# Mutating a minibinder against a Campylobacteraceae beta-lactamase

Target sequence: MKKITKILVFSIPIFFLGCTAQNQGVKPSATTQSGKQDSQIVQKATTNLAQICDGLSIADCAYKGDKFYNQGDFRSAIYAYDTNCARQDVNSCLKMAKMFEKGEGVSVSKAAALDIYERACYSGNTPSCKDMQRLQK

Starting binder: MSKRERRRELLWALREYIMRALARKPGEGPISQELGLDFWFEVMANPEEVPPLPPELAQYFTPEERARIEEILRELRELQ

This is the structural model for those sequences.
């Protein structure tokens, strides 16, 4: 068993997150002004892409990633997919791998894509095994 | 263990180590985390020439953390 830095689990004590437990009640309503969000998006030069999905569910992060991808914003898309992939959302892992195959937001690399597909396949995701086999030909 | 399997293991260990180390550094988080992921993407994309740890990213790590990262990068280079 390879235990590589699951230290975040070690620091899960809810009391640490409890110091910031207000995160759960932060957005009680959907009264967020869409116009203000558009203005913040225009100023995204100050936004850290590594935090692109902070506070978002896996589903909301995937939607955001798909939206960026369909708009051609591959940098934002791959950060969203990577964030979800690290949270064990296998579909986002597969999307990130396909972006490596095509060089979208990252340098093209079949080797990188294969590594992602293999990891997902050996973890039990059957669809990724098909992509692994395709790249091994 | 095959070279491919070892490479995959080292790549994901590298990501986990870098991002965990940067998460423990309040006040430096947003910019450093983006630099960390960008670096990891470049390592992922360049199997035949593992890039060096950029100085602008390296500054966020303690000497111990830097040593561990450099060890992983060296092992990745030995697999080429």
């Amino acid at each position: 068993m390879k235990k590589i830095t699951k230290i975040l689990v070690f620091s899960i004590p809810i009391f640490f997150l409890g110091c910031t437990a207000q995160n759960q009640g932060v957005k009680p309503s959907a009264t967020t002004q869409s116009g203000k969000q558009d203005s913040q998006i225009v100023q995204k030069a100050t936004t850290n892409l590594a935090q692109i999905c902070d506070g978002l569910s896996i589903a909301d992060c995937a939607y955001k990633g798909d939206k960026f991808y369909n708009q051609g914003d591959f940098r934002s898309a791959i950060y969203a997919y990577d964030t979800n992939c690290a949270r064990q959302d296998v579909n986002s892992c597969l999307k990130m791998a396909k972006m490596f195959e095509k060089g979208e937001g990252v340098s093209v690399s079949k080797a990188a894509a294969l590594d992602i597909y293999e990891r997902a396949c050996y973890s039990g995701n059957t669809p990724s095994c098909k992509d692994m086999q395709r790249l091994q030909k | 263990m095959s070279k491919r399997e070892r490479r995959r293991e080292l790549l994901w260990a590298l990501r986990e180590y870098i991002m965990r180390a940067l998460a423990r550094k309040p006040g430096e988080g947003p910019i450093s985390q983006e630099l960390g992921l960008d670096f990891w993407f470049e390592v992922m994309a360049n199997p035949e020439e593992v890039p060096p740890l950029p100085p602008e990213l390296a500054q966020y790590f303690t000497p111990e953390e830097r040593a561990r990262i450099e060890e992983i990068l060296r092992e990745l280079r030995e697999l080429q």

Every structure and every verdict on binding below comes from computer prediction, not from measurement.

## Variant 1: M44L

Q: Say we engineer M44L into the starting binder, our first reference. Is the prediction a gain, a loss, or no real change in binding?

A: A loss. Met44, in the binder's second helix, packs against target Phe100, Ala112 and Ile116. Leucine keeps only Phe100, perhaps because it lacks methionine's reach. The binder shifts, and its Arg4 loses a salt bridge to target Asp115.

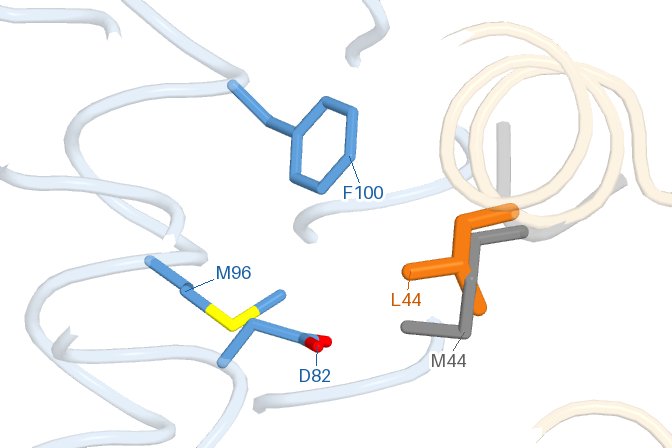
M44L near target Asp82, Met96 and Phe100, overlaid on the new pose, with the old side chain gray, the new one orange and target residues blue. Only one of the repeated predictions is pictured each time, with dashes for its possible hydrogen bonds; the text counts only contacts that most of the models share.

## Variant 2: R15H+E34D

Q: Does R15H+E34D show enhanced predicted affinity over the reference?

A: No, diminished. In the binder's first helix, His15 offers target Asp82 a hydrogen bond where Arg15 makes a salt bridge, plausibly a poor trade. In the second, Asp34 gains hydrogen bonds to the backbone of target Leu49 and Ala50 but stops packing against Tyr79. Either mutation could be responsible.

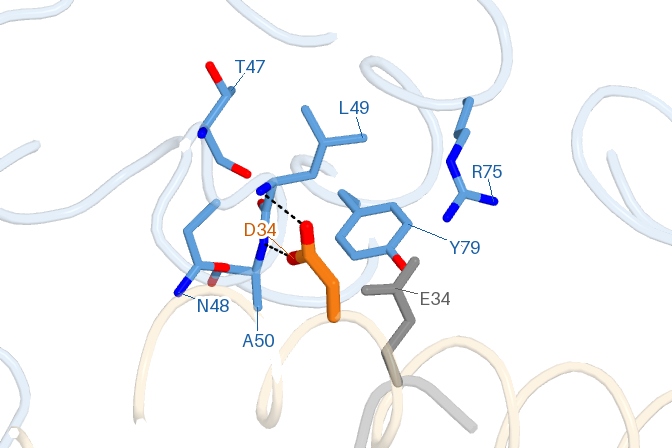
E34D beside target Asn48, Leu49, Ala50 and Tyr79.

## Variant 3: E16P

Q: Any predicted binding penalty from E16P?

A: Yes, a large one. Neither residue makes lasting contact with the target, but proline lacks a backbone NH and probably distorts the first helix. Binder Arg8 leaves target Tyr122 and approaches the like-charged Arg119, while binder Trp12 loses its hold on that arginine.

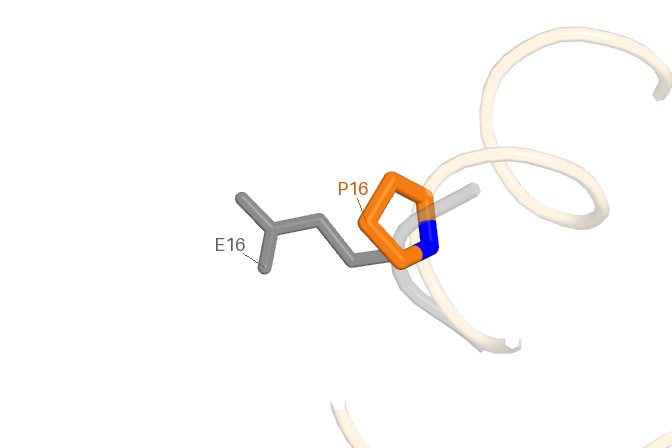
E16P overlaid on the new pose, with no target residue close enough to draw.

## Variant 4: R15Y+E16M+P47L

Q: How would modelled binding shift if the binder took on R15Y+E16M+P47L?

A: It would likely weaken sharply, and no reliable binding arrangement emerges. Tyrosine cannot reproduce binder Arg15's salt bridge to target Asp82, and leucine replaces a loop proline that rests on target Ala111. Binder Glu16 has no regular contact to lose. The blame cannot be divided.

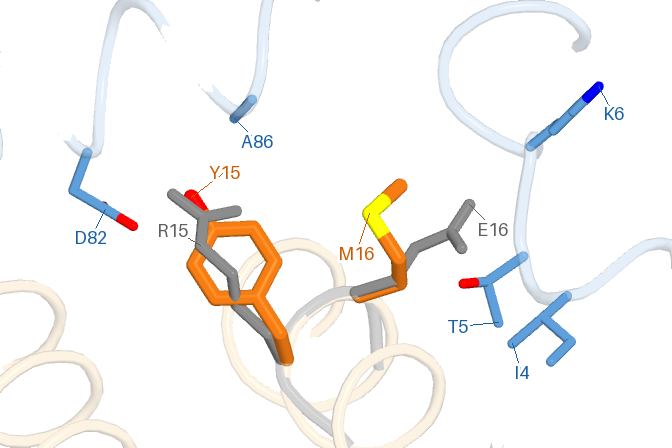
R15Y and E16M laid onto the reference pose, near target Lys6, Asp82 and Ala86.

## Variant 5: R8E+A45K

Q: Say we introduce R8E+A45K. Does predicted binding gain, lose or hold steady?

A: It loses heavily. Binder Arg8 pairs with target Glu118 and packs against Arg119 and Tyr122. Glutamate keeps only the Arg119 contact, and its charge may be unwelcome near Glu118. Lys45 reaches target Phe100, Ser107 and Ser109, which alanine only grazes, but the added contacts do not rescue the variant.

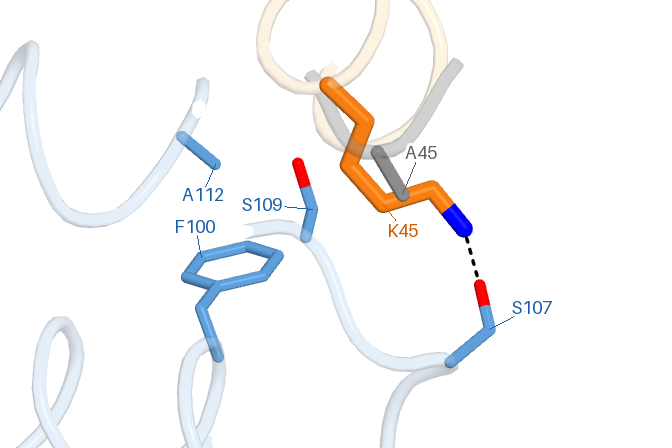
A45K among target Phe100, Ser107, Ser109 and Ala112.

## Variant 6: R20L+E34L

Q: Is R20L+E34L predicted to bind more tightly than the reference?

A: No, less tightly. Binder position 20 has no settled contact either way. Leu34 still touches target Tyr79 but gives up Glu34's backbone hydrogen bond to it and the packing on Leu49. That makes E34L the likelier cause, though it is not tested alone.

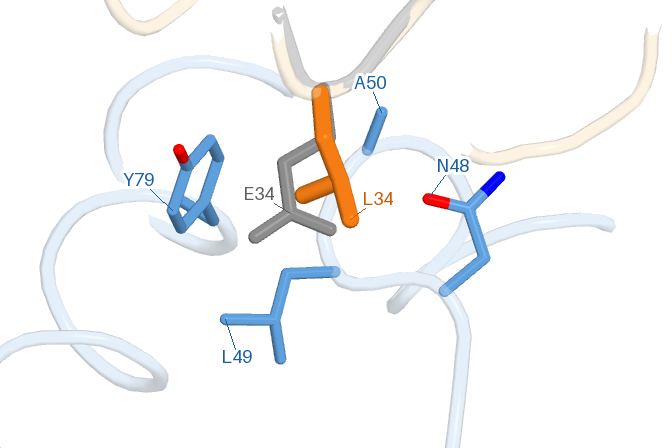
E34L overlaid on the new pose, near target Asn48, Leu49, Ala50 and Tyr79.

## Variant 7: R4Q

Q: Any computed binding penalty from R4Q?

A: None, and no bonus either, so the reference stays. Binder Arg4 packs on target Leu114 and forms salt bridges with Asp115 and Glu118, whereas glutamine merely brushes Glu118 and Gln136. Binder Leu11 settles onto target Asp115 and may compensate. Even convincing salt bridges can apparently be dispensable.

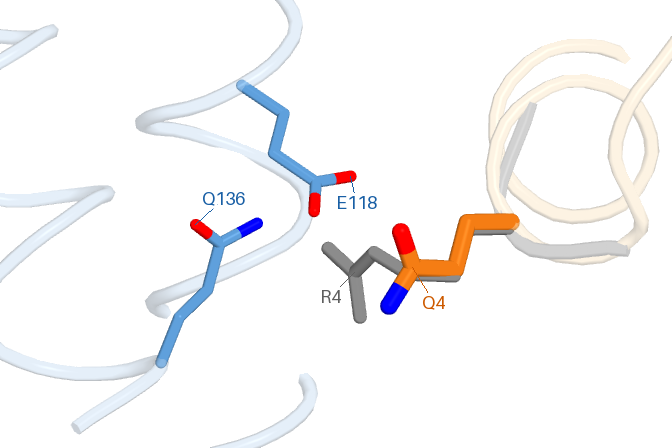
R4Q overlaid on the new pose, near target Glu118 and Gln136.

## Variant 8: F41W+A45F

Q: How would predicted binding respond to F41W+A45F?

A: It would probably fall steeply, with no dependable pose to inspect. Binder Phe41 sits against target Ile78, Tyr79, Asp82 and Val106, and Ala45 lies one helical turn along, near Phe100. Enlarging both may overcrowd this face, but neither mutation can be judged separately.

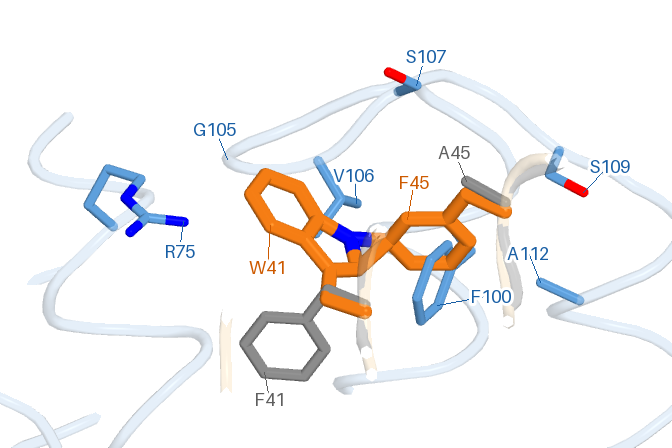
F41W and A45F laid onto the reference pose, near target Phe100, Val106, Ser107 and Ser109.

## Variant 9: R15Y+P30T+F41Y

Q: Say we build in R15Y+P30T+F41Y. Gain, loss, or no real change in predicted binding?

A: A large loss, with no trustworthy placement of the binder. The mutations remove the charge facing target Asp82, replace the proline touching Asn48 and Gln51, and add a hydroxyl near Ile78 and Val106. R15Y recurs from variant 4, which makes it a suspect without proving the case.

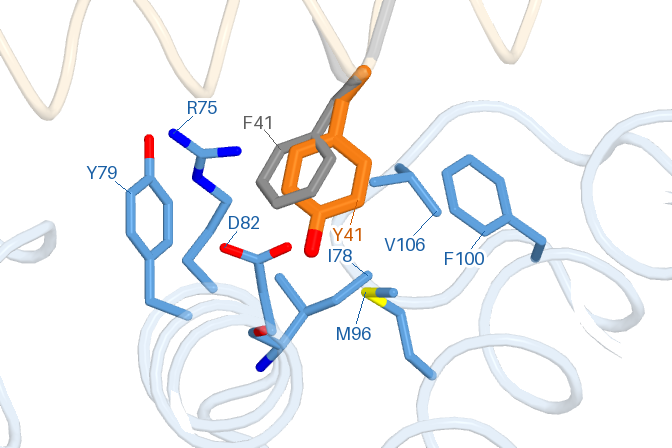
F41Y laid onto the reference pose, among target Ile78, Tyr79, Asp82 and Val106.

## Variant 10: A13M

Q: Does A13M enhance predicted affinity?

A: No, it is comparable, and the reference is unchanged. Neither side chain consistently reaches the target from this first-helix position. As the pose adjusts, binder Leu11 gains contact with target Asp115, while binder Arg4 loses its bridge there and Glu34 its packing on target Tyr79.

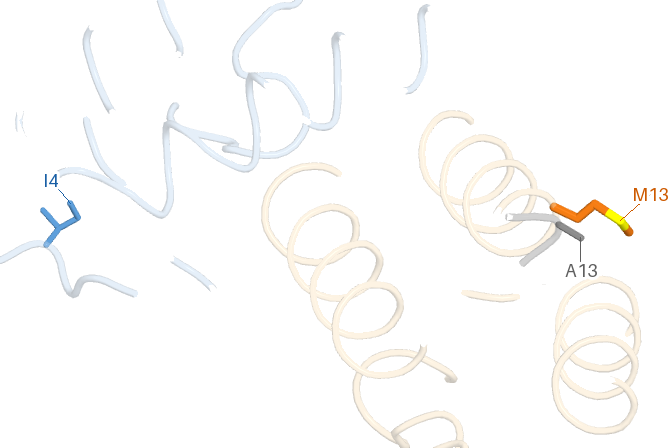
A13M with target Ile4.

## Variant 11: E34Y+D38W

Q: Is there a predicted binding penalty for E34Y+D38W?

A: Yes, a severe one, and no credible pose is found. Binder Asp38 forms a salt bridge with target Arg75 and a hydrogen bond with Tyr79, which binder Glu34 also contacts. Two bulky aromatics probably suit this site poorly, since they erase its charge pairing and demand more room.

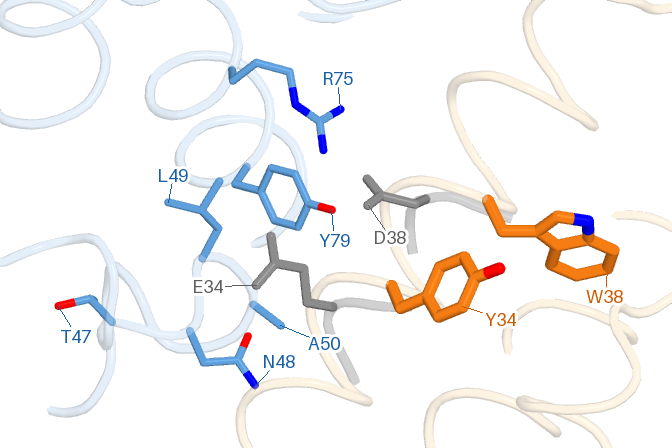
E34Y and D38W laid onto the reference pose, near target Leu49, Arg75 and Tyr79.

## Variant 12: G29Y+M44S

Q: How would modelled binding change with G29Y+M44S?

A: It would likely weaken greatly. Tyr29 replaces a binder loop glycine and only skims target Gln51. Ser44, like leucine earlier, keeps target Phe100 but loses Ala112 and Ile116. This again suggests a need for hydrophobic reach, although losing the flexible glycine may also matter.

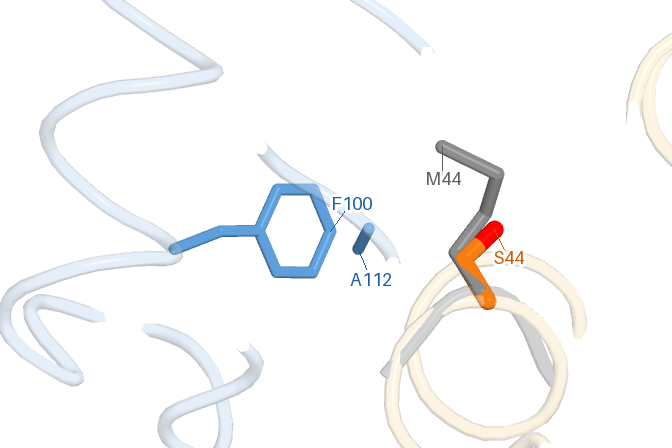
M44S overlaid on the new pose, near target Phe100 and Ala112.

## Variant 13: W12F+P30A+F41W

Q: Say we make W12F+P30A+F41W. Is binding predicted to gain, lose or stay level?

A: It gains, and this variant becomes the reference. Binder Trp41 keeps phenylalanine's contacts, extends to target Phe100 and hydrogen-bonds to Asp82, as its ring NH allows. Binder Phe12 keeps target Arg119 and trades Cys85 for Ile116, while binder Ala30 keeps Asn48 but loses Gln51.

Trp41 is an appealing explanation, though the three mutations share the credit. Its fit here suggests that variant 8 suffers from Phe45 or from the combination.

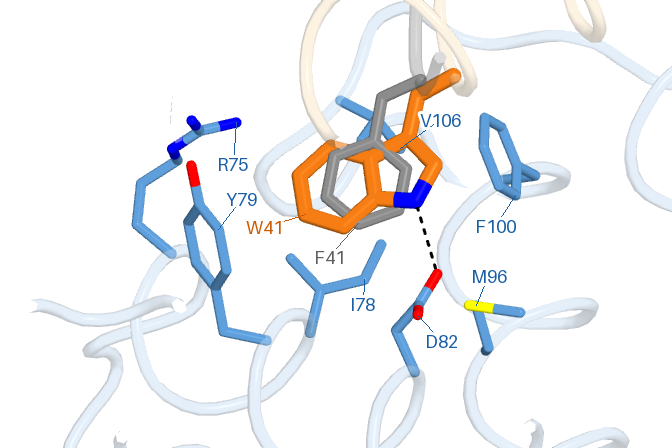
F41W among target Ile78, Tyr79, Asp82, Phe100 and Val106.

## Variant 14: N46H

Q: Does adding N46H enhance predicted affinity over the new reference?

A: Yes, enhanced, so it is carried forward. Asn46, in the loop after the binder's second helix, has no stable contact, and histidine scarcely touches target Ser107. The benefit seems indirect: binder Glu42 now hydrogen-bonds to target Ser107, and the backbone of binder Ala45 to Ser109. Farther off, binder Gln33 loses a hydrogen bond to target Gln51.

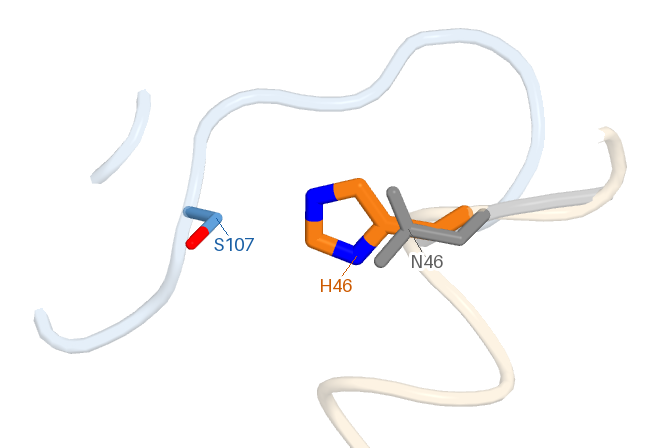
N46H beside target Ser107.

## Variant 15: R7K+E34K+E42D

Q: Any modelled binding penalty from R7K+E34K+E42D?

A: Yes, a heavy one, leaving no convincing pose. Lys7 preserves the charge facing target Asp115 but changes its geometry. Lys34 reverses a charge near target Arg75, and Asp42 shortens the side chain that reaches Ser107. Any of these could contribute.

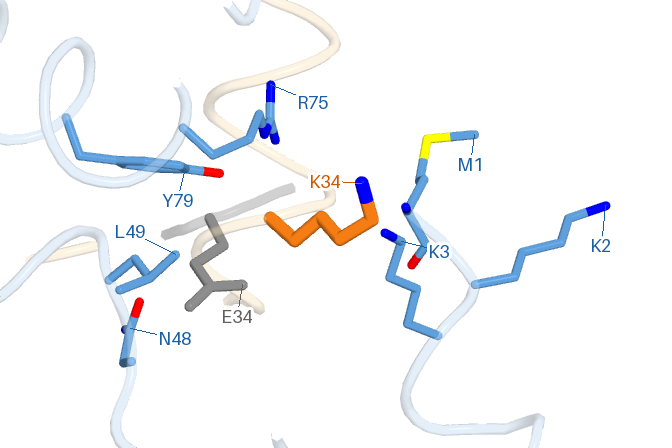
E34K laid onto the reference pose, near target Asn48, Leu49, Arg75 and Tyr79.

## Variant 16: R24E+L35I+Q80A

Q: Where would predicted binding go with R24E+L35I+Q80A?

A: It would probably weaken. These binder positions, in the first helix, the second helix and the tail, make no persistent target contact before or after. The pose moves, but the contacts do not explain the loss.

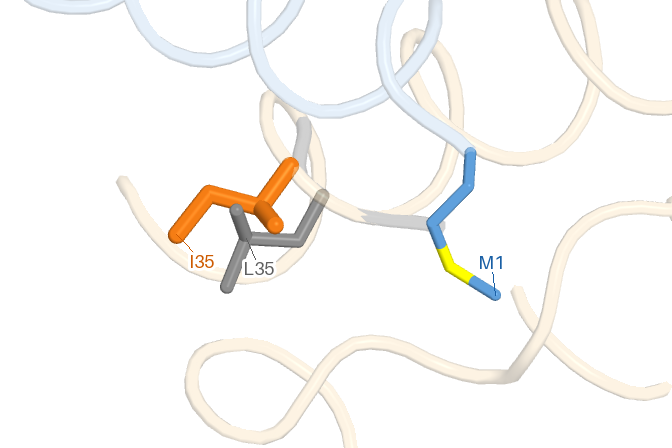
L35I with target Met1.

## Variant 17: R4K+F12D+E34N

Q: Say we engineer in R4K+F12D+E34N. Predicted gain, loss, or no real change?

A: A large loss, despite new polar contacts. Binder Asp12 forms a salt bridge with target Arg119, and Asn34 hydrogen-bonds along the backbone of target Thr47, Leu49 and Ala50. However, binder Lys4 keeps only target Glu118, and binder Arg7, Arg8 and Leu11 all lose contacts with Asp115. Replacing aromatic packing with a charge may help unseat the first helix.

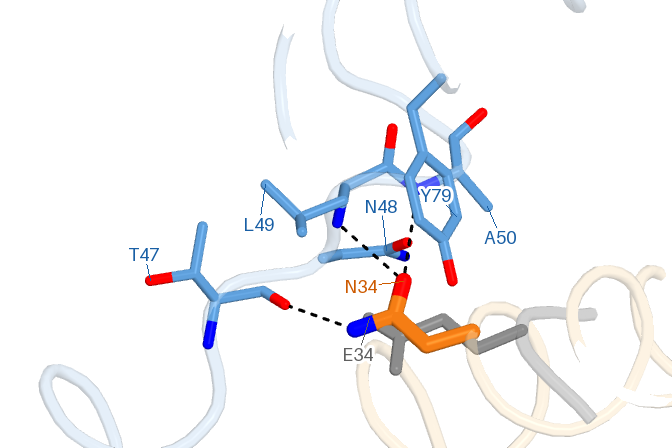
E34N beside target Thr47, Asn48, Leu49, Ala50 and Tyr79.

## Variant 18: F12W+E34F

Q: Does F12W+E34F improve computed affinity over the reference?

A: No, it is greatly diminished. The restored binder Trp12 misses target Arg119 and only grazes Ala86. Binder Phe34 packs on target Val42, Leu49 and Arg75 but loses Tyr79 and the hydrogen bond to Leu49's backbone. Since the starting binder accommodates Trp12, Phe34 is the likelier source of the displacement.

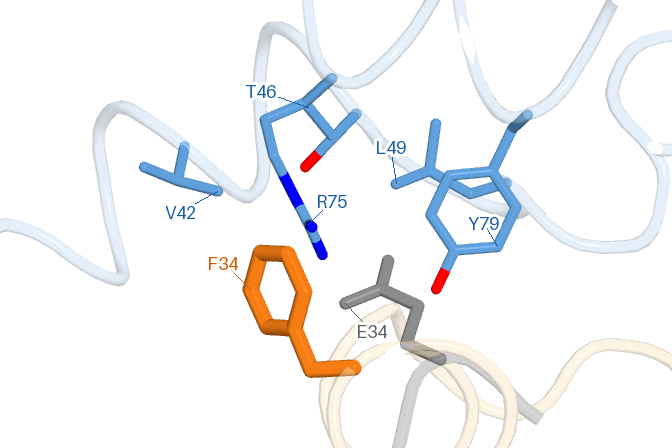
E34F overlaid on the new pose, near target Val42, Leu49, Arg75 and Tyr79.

## Variant 19: A13G+R24E

Q: Any predicted binding penalty from A13G+R24E?

A: None; it's a bonus, and this becomes the reference. Neither first-helix position holds a target contact before or after. Binder Phe12 firms up its packing on target Ile116, while binder Arg8 leaves Asp115. These changes hardly explain the gain, and R24E also appears in the weaker variant 16, so neither mutation earns individual credit.

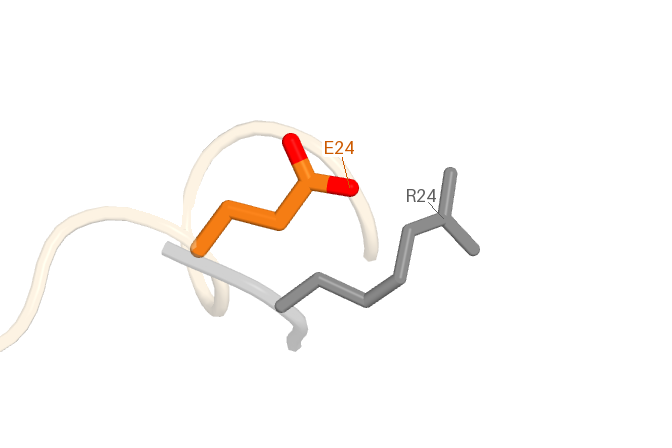
R24E, with no target residue near enough to draw.

## What this target wants from a binder

The best design is variant 19, predicted to bind far better than the start through a confidently modelled interface. It carries W12F+A13G+R24E+P30A+F41W+N46H.

Final binder: MSKRERRRELLFGLREYIMRALAEKPGEGAISQELGLDFWWEVMAHPEEVPPLPPELAQYFTPEERARIEEILRELRELQ

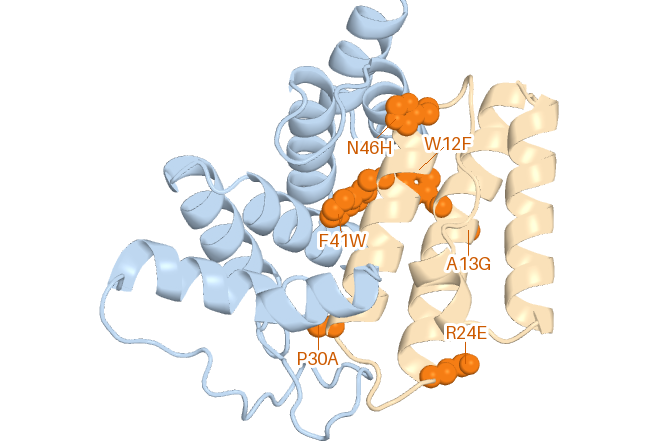
The final complex, with the target pale blue, the binder pale orange and side chains that differ from the start as orange spheres.

On the binder's first helix, the predictions favor arginines facing the target's acids: Arg7 to Asp115, Arg8 to Glu118 and Arg15 to Asp82. Binder Arg4 also forms salt bridges but tolerates glutamine. An aromatic at binder position 12, phenylalanine in the best design, covers target Ile116 and Arg119.

On the second helix, they favor a large aromatic at 41, where tryptophan spans the target's hydrophobic patch and hydrogen-bonds to Asp82, and a long hydrophobic methionine at 44 to reach target Ala112 and Ile116. Binder Glu34 and Asp38 hold the target surface around Leu49, Arg75 and Tyr79. Histidine at binder position 46 appears to help Glu42 and Ala45 engage target Ser107 and Ser109.

The predictions argue against proline within the first helix and shorter side chains at binder position 44. Replacing binder Glu34 or Arg15, reversing the charge at 8, putting an acid at 12 and adding bulk at 38 or 45 also accompany weaker predicted binding, though always alongside other mutations.